# Minibinder design review: a PemK/MazF family toxin

A phenylalanine on a strand, flanked by two isoleucines, marks the binding site on this target, a type II toxin-antitoxin system PemK/MazF family toxin from Bacteroidota.

Target sequence: MSFQQGDIVWVDFPFTDGTQTKPRPALVISNEVVNDTGDYILIQITSKVKKDGLSLELTSEDYQEAPLEIKSFIRFHKIFILNESLILSKKTAITKTFKEKVIDSILSLLK

Starting minibinder, 69 residues: DEDEEETEEEEKLSDREASKAFFIGSLSALRGLQRVREEHGNDPVLTRQVLSDFKAMQRAQWAEAIAQD

Predicted complex (target, then binder):
Amino acid sequence: MSFQQGDIVWVDFPFTDGTQTKPRPALVISNEVVNDTGDYILIQITSKVKKDGLSLELTSEDYQEAPLEIKSFIRFHKIFILNESLILSKKTAITKTFKEKVIDSILSLLK
Amino acid sequence: DEDEEETEEEEKLSDREASKAFFIGSLSALRGLQRVREEHGNDPVLTRQVLSDFKAMQRAQWAEAIAQD
């Protein structure tokens, strides 16, 4: 199976020993140049509100498909790479407009 | 709820010094991909090299994050 930029996927995240039994949601930000290699670049999604200016809230209108069940935030500095073998399934997707907002937020960190 | 607490705890651990190195490394990888796109036409060998370096750096930083309990 392949995924595309803007997909929200469940990942098998190798987080601390003994706690990786819960899949985590993540947003695919890489395009086909990267994705065709079998690797994906993703951003962490969390349910926690942070006041550091590094979060974008996901509202119902930001989803192209069904919203996530819990109010969620994109942590656009929490960028990581996973091989497709660690991506379990697609959960939903964001709109083109929100995708552009996420990418702009990441680019603002690169000056 | 447990999911919220586990998520918050995981984020706090990742926001320490190891989290800063992880963030800087990921930005360097994105800048590298931009350079390959702009200067080398997304040459697949150079693209894979950037991704390989990203994975190696991430793997090392993840090992440190796990050890910081």
């Amino acid at each position: 199976m392949s995924f595309q930029q803007g997909d929200i996927v469940w990942v098998d995240f190798p987080f601390t020993d003994g706690t990786q039994t819960k899949p985590r949601p993540a947003l695919v930000i890489s395009n086909e140049v990267v994705n065709d290699t079998g690797d994906y670049i993703l951003i962490q999604i969390t349910s926690k509100v942070k006041k550091d200016g590094l979060s974008l809230e996901l509202t119902s209108e930001d989803y192209q498909e069904a919203p996530l069940e819990i109010k969620s935030f994109i942590r656009f500095h929490k960028i990581f790479i996973l091989n497709e073998s660690l991506i379990l399934s697609k959960k939903t997707a964001i709109t083109k407009t929100f995708k552009e907002k996420v990418i702009d937020s990441i680019l603002s960190l690169l000056k | 709820d447990e999911d919220e607490e586990e998520t918050e705890e995981e984020e706090k651990l990742s926001d320490r010094e190891a989290s800063k190195a992880f963030f800087i490394g990921s930005l360097s990888a994105l800048r590298g991909l931009q350079r390959v796109r702009e200067e080398h036409g997304n040459d697949p060998v150079l693209t894979r090299q950037v991704l390989s370096d990203f994975k190696a750096m991430q793997r090392a930083q993840w090992a440190e994050a796990i050890a910081q309990d």

That residue is target Phe80, and the binder meets its strand with helices 2 and 3. All structures and binding outcomes here are computer predictions, not measurements. Each candidate changes the parent, meaning the best binder so far, and its changes are carried forward only where stated.

## The central strand and its surroundings

The first candidate is S26A+D69Q. Binder Ser26, in helix 2, rests on target Ile79, while the terminal Asp69 has no steady partner. The predicted call is that binding is up, and this becomes the parent. Ala26 keeps the contact, Gln69 grazes target Asp17, and the pose shifts, bringing the binder's N-terminal loop against target Ile70 and Thr46. Alanine plausibly suits a nonpolar neighbour better, though neither change is tested alone.

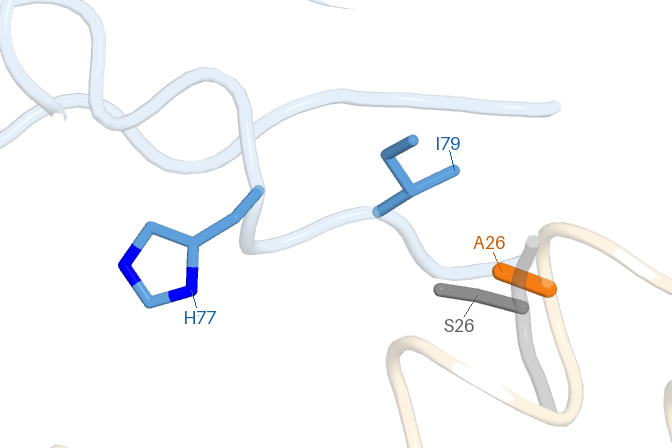
S26A beside target His77 and Ile79, with the old side chain gray, the new one orange and target residues blue. Throughout, dashed lines are the polar contacts of just the one model drawn; the text counts only contacts that most of the models share.

In E5D+L51R, binder Glu5 only brushes target Lys22, Ser47 and Ile70, whereas Leu51 in helix 3 sits among target Val34, Thr37 and Ile81. Given this pair, the binder is predicted to bind far worse. No reliable pose emerges. A charge forced into a largely nonpolar patch is the likelier cause.

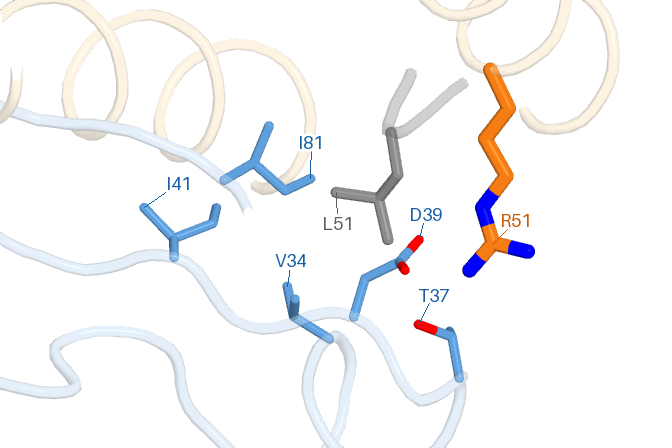
L51R overlaid on the parent's pose, with target Val34, Thr37, Asp39, Ile41 and Ile81.

F54M+I66T alters helix 3, where Phe54 lies against target Ile41, Phe80 and Ile81, and Ile66 skims target Thr16. The predicted direction for binding is downward. Met54 keeps those partners, Thr66 has no steady one, and a shift in pose costs N-terminal contacts. Methionine may fill this space less firmly than a rigid ring.

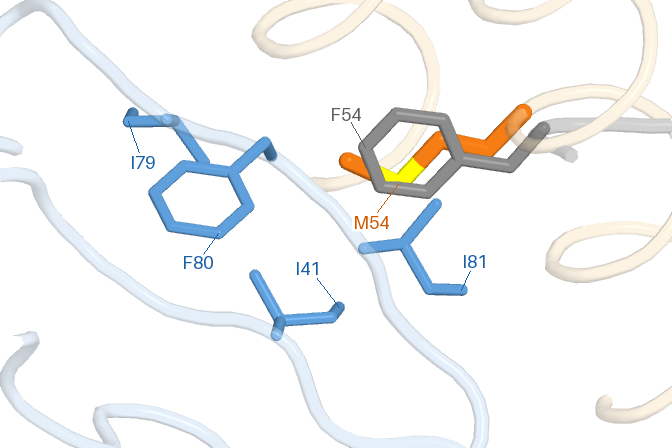
F54M among target Ile41, Ile79, Phe80 and Ile81.

A18F replaces an alanine with no lasting target contact, in the loop after binder helix 1. Swapped into the parent, it boosts predicted binding and is carried forward. Phe18 lies against target Lys78 and Phe80, probably covering surface that a methyl group cannot reach.

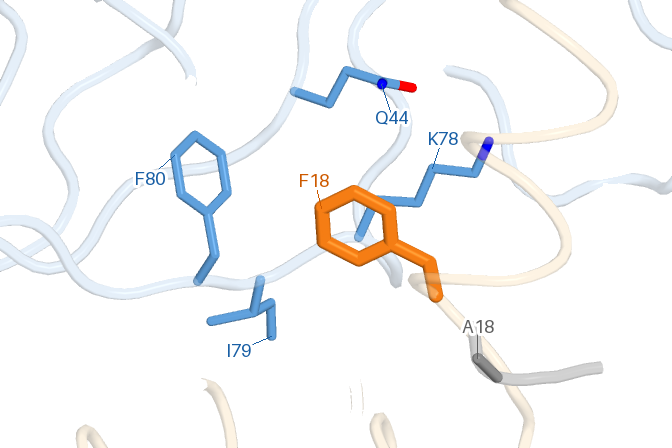
A18F near target Gln44, Lys78, Ile79 and Phe80, with the old binder overlaid on the new pose.

L33F+K55R changes helix 2's Leu33, which touches target Val34, and helix 3's Lys55, which lies along target Ile81 and forms a salt bridge with Asp39. With this pair, modelled binding suffers. Phe33 adds target Ile41 and Arg55 keeps the bridge, but binder Leu51 loses target Val34. The larger side chains may crowd the patch.

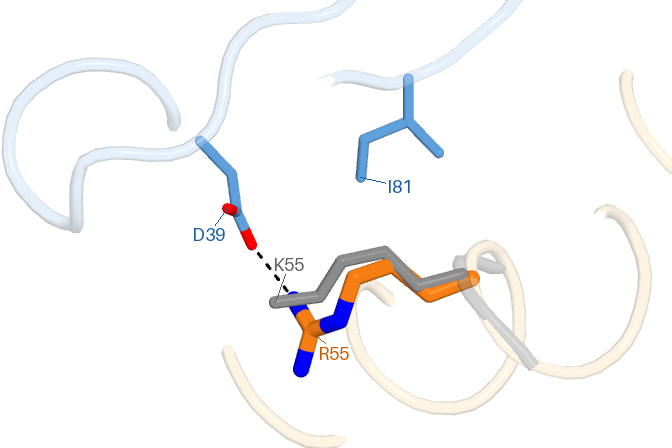
K55R beside target Asp39 and Ile81.

E4W+Q58V replaces binder Glu4, salt-bridged to target Lys22, and Gln58 in helix 3, hydrogen-bonded to the backbone of target Ile81. The computed call is that binding is sharply down. The binder has no dependable placement. Valine's side chain cannot make that hydrogen bond, which may explain the loss, although the bulky tryptophan could contribute.

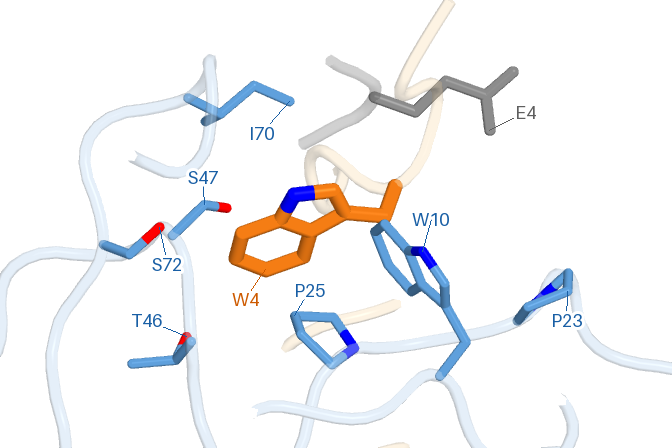
E4W with target Trp10, Pro23, Pro25, Thr46, Ser47, Ile70 and Ser72.

## The target's helices and aromatic patch

F23Q removes a helix 2 ring that rests on target His77 and Leu109. With it, the binder is expected to bind much as before. Gln23 only grazes His77, but binder Leu27 and Arg31 pick up target Leu109 and Leu110 respectively, perhaps compensating.

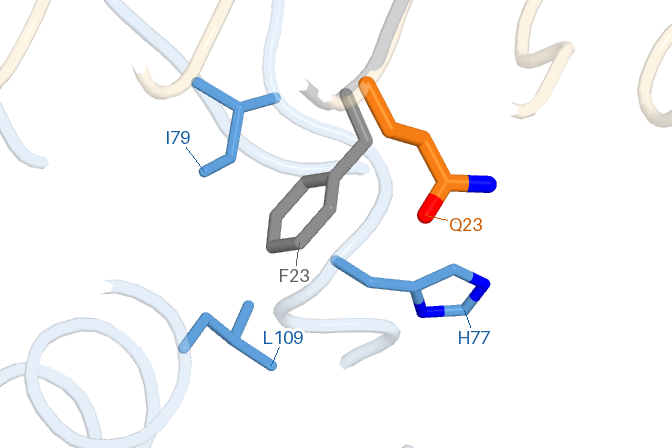
F23Q near target His77, Ile79 and Leu109.

One turn along, L27F enlarges a side chain that touches target Leu110. In summary, predicted binding moves in neither direction. Phe27 meets the same leucine and finds no further partner, so the extra bulk seems to add little.

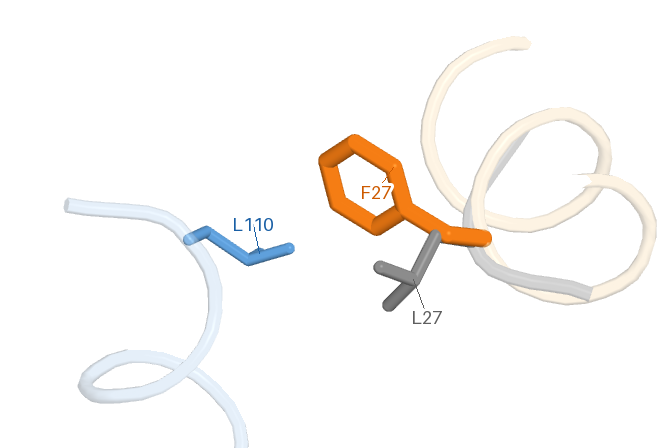
L27F beside target Leu110.

L51G+K55V changes binder Leu51, seated on target Val34, Thr37 and Ile81, and binder Lys55, the partner of target Asp39 and Ile81. Placed in the parent, the pair severely impairs predicted binding. No trustworthy pose results. Lost packing, a lost salt bridge and two residues less suited to a helix could all play a part.

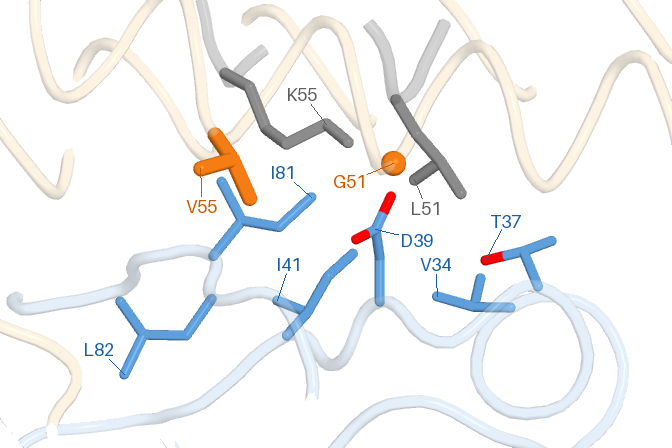
L51G+K55V overlaid on the parent's pose, with target Val34, Thr37, Asp39, Ile41, Ile81 and Leu82.

In D15N+W62A, helix 1's Asp15 starts out salt-bridged to target Lys50 and Lys78, and helix 3's Trp62 covers target Phe15 and Phe80. Here binding is expected to suffer. Asn15 makes only a hydrogen bond to Lys78, and Ala62 reaches only Phe15. Both the missing charge and the missing ring are plausible causes.

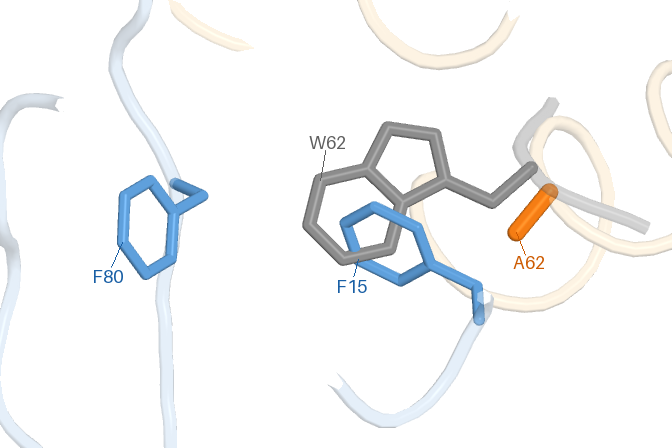
W62A beside target Phe15 and Phe80.

F18M+F22I replaces two binder rings: Phe18, against target Lys78 and Phe80, and helix 2's Phe22, also against Phe80. The predicted call is that binding is far down. Met18 holds no steady contact, and Ile22 merely brushes target Ile79. Uncovering Phe80 is the likely cost, consistent with the result for A18F.

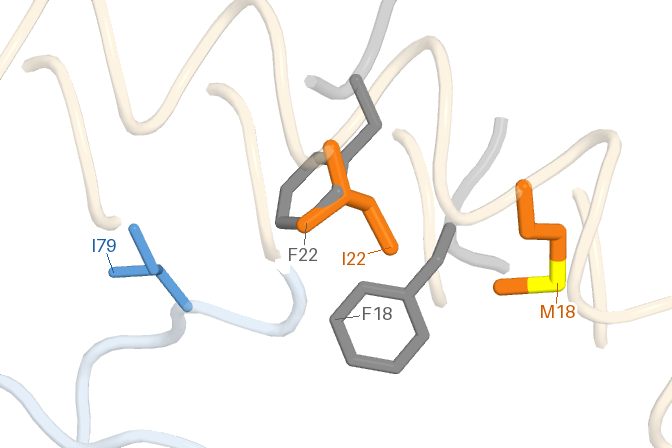
F18M+F22I near target Ile79, with the old binder overlaid on the new pose.

## The polar rim and the binder's N-terminal end

E4L+N42I alters two binder loops, where Glu4 pairs with target Lys22 and Asn42 touches target Val33. Given these changes, the binder is predicted to bind about as well. Leu4 settles on target Trp10, Pro25 and Ile70, with a backbone hydrogen bond to Arg24, while Ile42 stays on Val33. New packing may offset lost polar contacts. This tolerance also casts more suspicion on Q58V in the earlier pair.

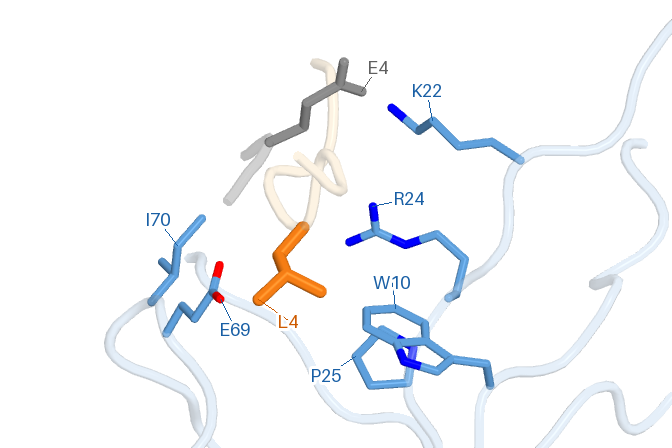
E4L with target Trp10, Lys22, Arg24, Pro25, Glu69 and Ile70.

E6S shortens a binder loop residue that forms a salt bridge with target Arg24 and hydrogen bonds with Thr46, Ser47 and Lys48. The computed trend in binding is level. Ser6 retains only its backbone bond to Lys48. Binder Glu10 and Glu11 take over target Arg24 and Thr46 respectively, which may be why so connected a side chain is replaceable.

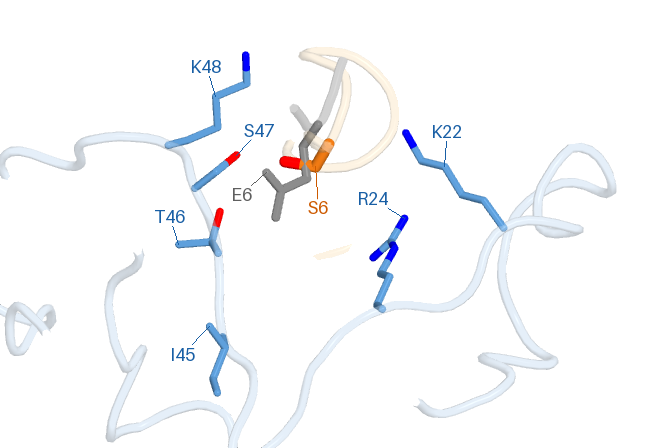
E6S with target Lys22, Arg24, Ile45, Thr46, Ser47 and Lys48.

S14E+D15N changes neighbours in helix 1. Ser14 hydrogen-bonds to target Gln44 and Lys78, and Asp15 pairs with target Lys50 and Lys78. Introduced into the parent, the changes impair modelled binding. Glu14 keeps Gln44 and reaches target Phe15 and Arg24, but Asn15 again trades its salt bridges for a hydrogen bond to Lys78. An acid at position 14 apparently cannot stand in for one facing the lysines.

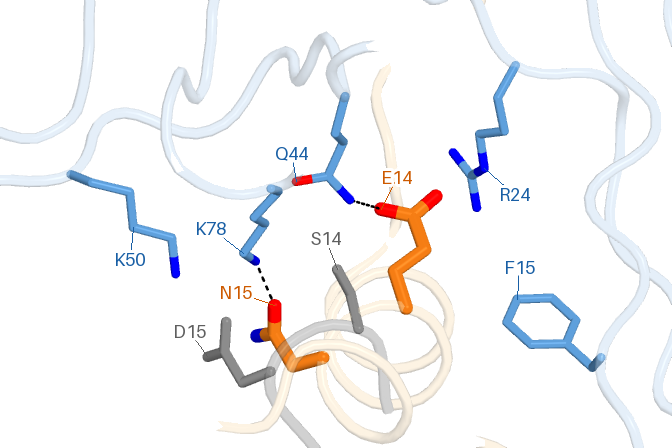
S14E+D15N with target Phe15, Arg24, Gln44, Lys50 and Lys78.

E11H+E17Q also sits in helix 1, where Glu11 leans on target Lys48 and pairs with Lys50, and Glu17 skims target Phe15. For this pair, predicted binding is essentially unaffected. His11 keeps Lys48, and Gln17 lightly touches target Phe13, Pro14 and Phe15. The lost bridge may be dispensable because binder Asp15 also serves Lys50.

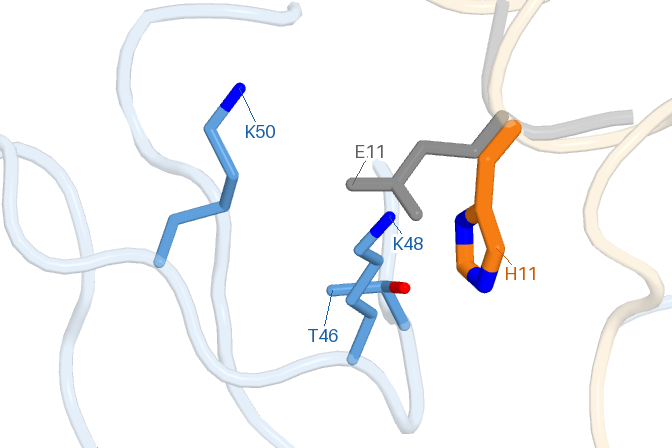
E11H near target Thr46, Lys48 and Lys50.

E5M+K55T replaces binder Glu5, loosely beside target Lys22, Ser47 and Ile70, and binder Lys55, which engages target Asp39 and Ile81. The modelled call is that binding is steeply down. There is no credible pose to inspect. Suspicion falls on position 55, since threonine, like valine, is short, branched and uncharged, but E5M cannot be cleared.

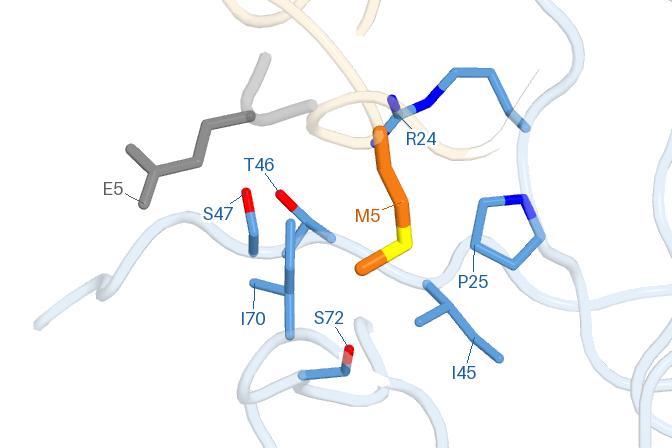
E5M overlaid on the parent's pose, with target Arg24, Pro25, Ile45, Thr46, Ser47, Ile70 and Ser72.

## Around target His77 and Phe13

F23S puts a small polar residue where binder Phe23 meets target His77 and Leu109. So changed, the binder is predicted to bind worse. Ser23 just reaches target Ile79, the pose shifts, and binder Glu6 loses its hold on target Thr46. Since glutamine is tolerated here, small size seems a likelier problem than polarity.

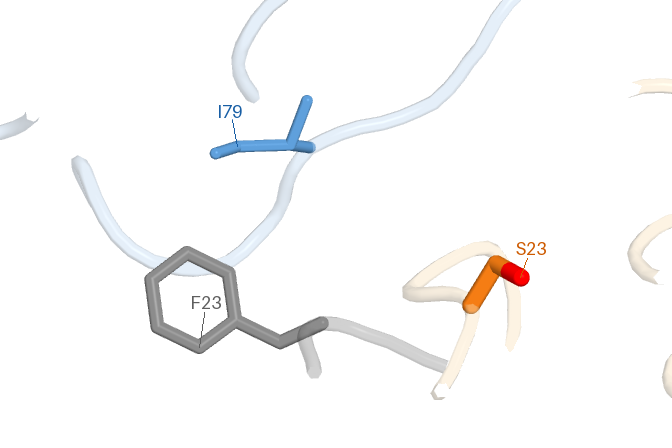
F23S near target Ile79, with the old binder overlaid on the new pose.

E17M+F23L changes binder Glu17, at the edge of target Phe15, and the same Phe23 on target His77 and Leu109. The predicted direction for binding is upward, and both changes are kept. Met17 rests on target Phe13, Leu23 holds His77, and binder Leu27 and Arg31 gain target Leu109 and Leu110. Those last gains also accompany the neutral F23Q, so methionine's packing may matter, but the credit cannot be divided.

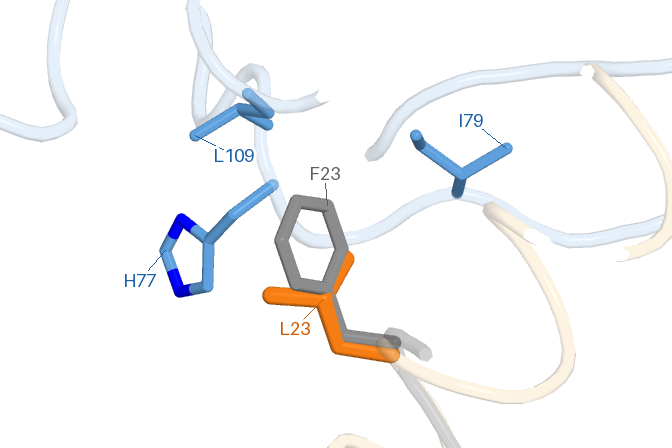
F23L near target His77, Ile79 and Leu109.

## What the target wants from a binder

The best design overall carries E17M+A18F+F23L+S26A+D69Q and is predicted to bind far better than the start.

Final sequence: DEDEEETEEEEKLSDRMFSKAFLIGALSALRGLQRVREEHGNDPVLTRQVLSDFKAMQRAQWAEAIAQQ

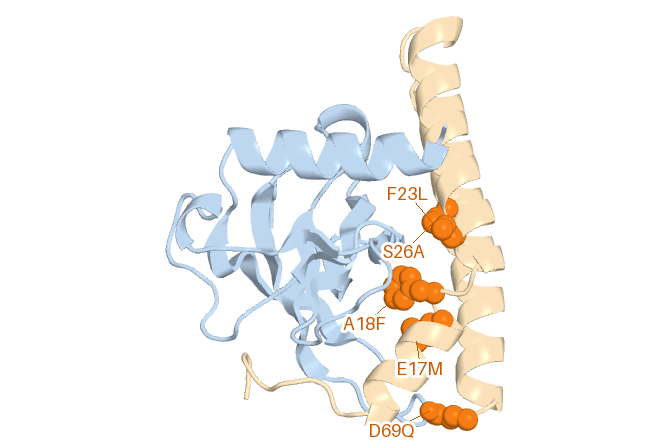
The whole final complex, with the target pale blue, the binder pale orange and side chains that differ from the start as orange spheres.

The predictions favor aromatic cover around target Phe80. Binder Phe18 has the most direct support, while paired changes argue for keeping Phe22, Phe54 and Trp62. Nearby, the favored design places nonpolar residues: Ala26 on target Ile79, Met17 on target Phe13 and Leu23 on target His77.

Paired changes also point to binder Leu51 in the patch by target Val34, and to three polar anchors: Asp15 for target Lys50 and Lys78, Lys55 for target Asp39, and Gln58 for the backbone of target Ile81. Binder positions 4, 6, 11, 27 and 42 each accept a substitution with little predicted effect.

The predictions advise against stripping rings from around target Phe80, placing arginine or glycine at binder position 51, replacing the polar anchors, or shrinking position 23 to serine.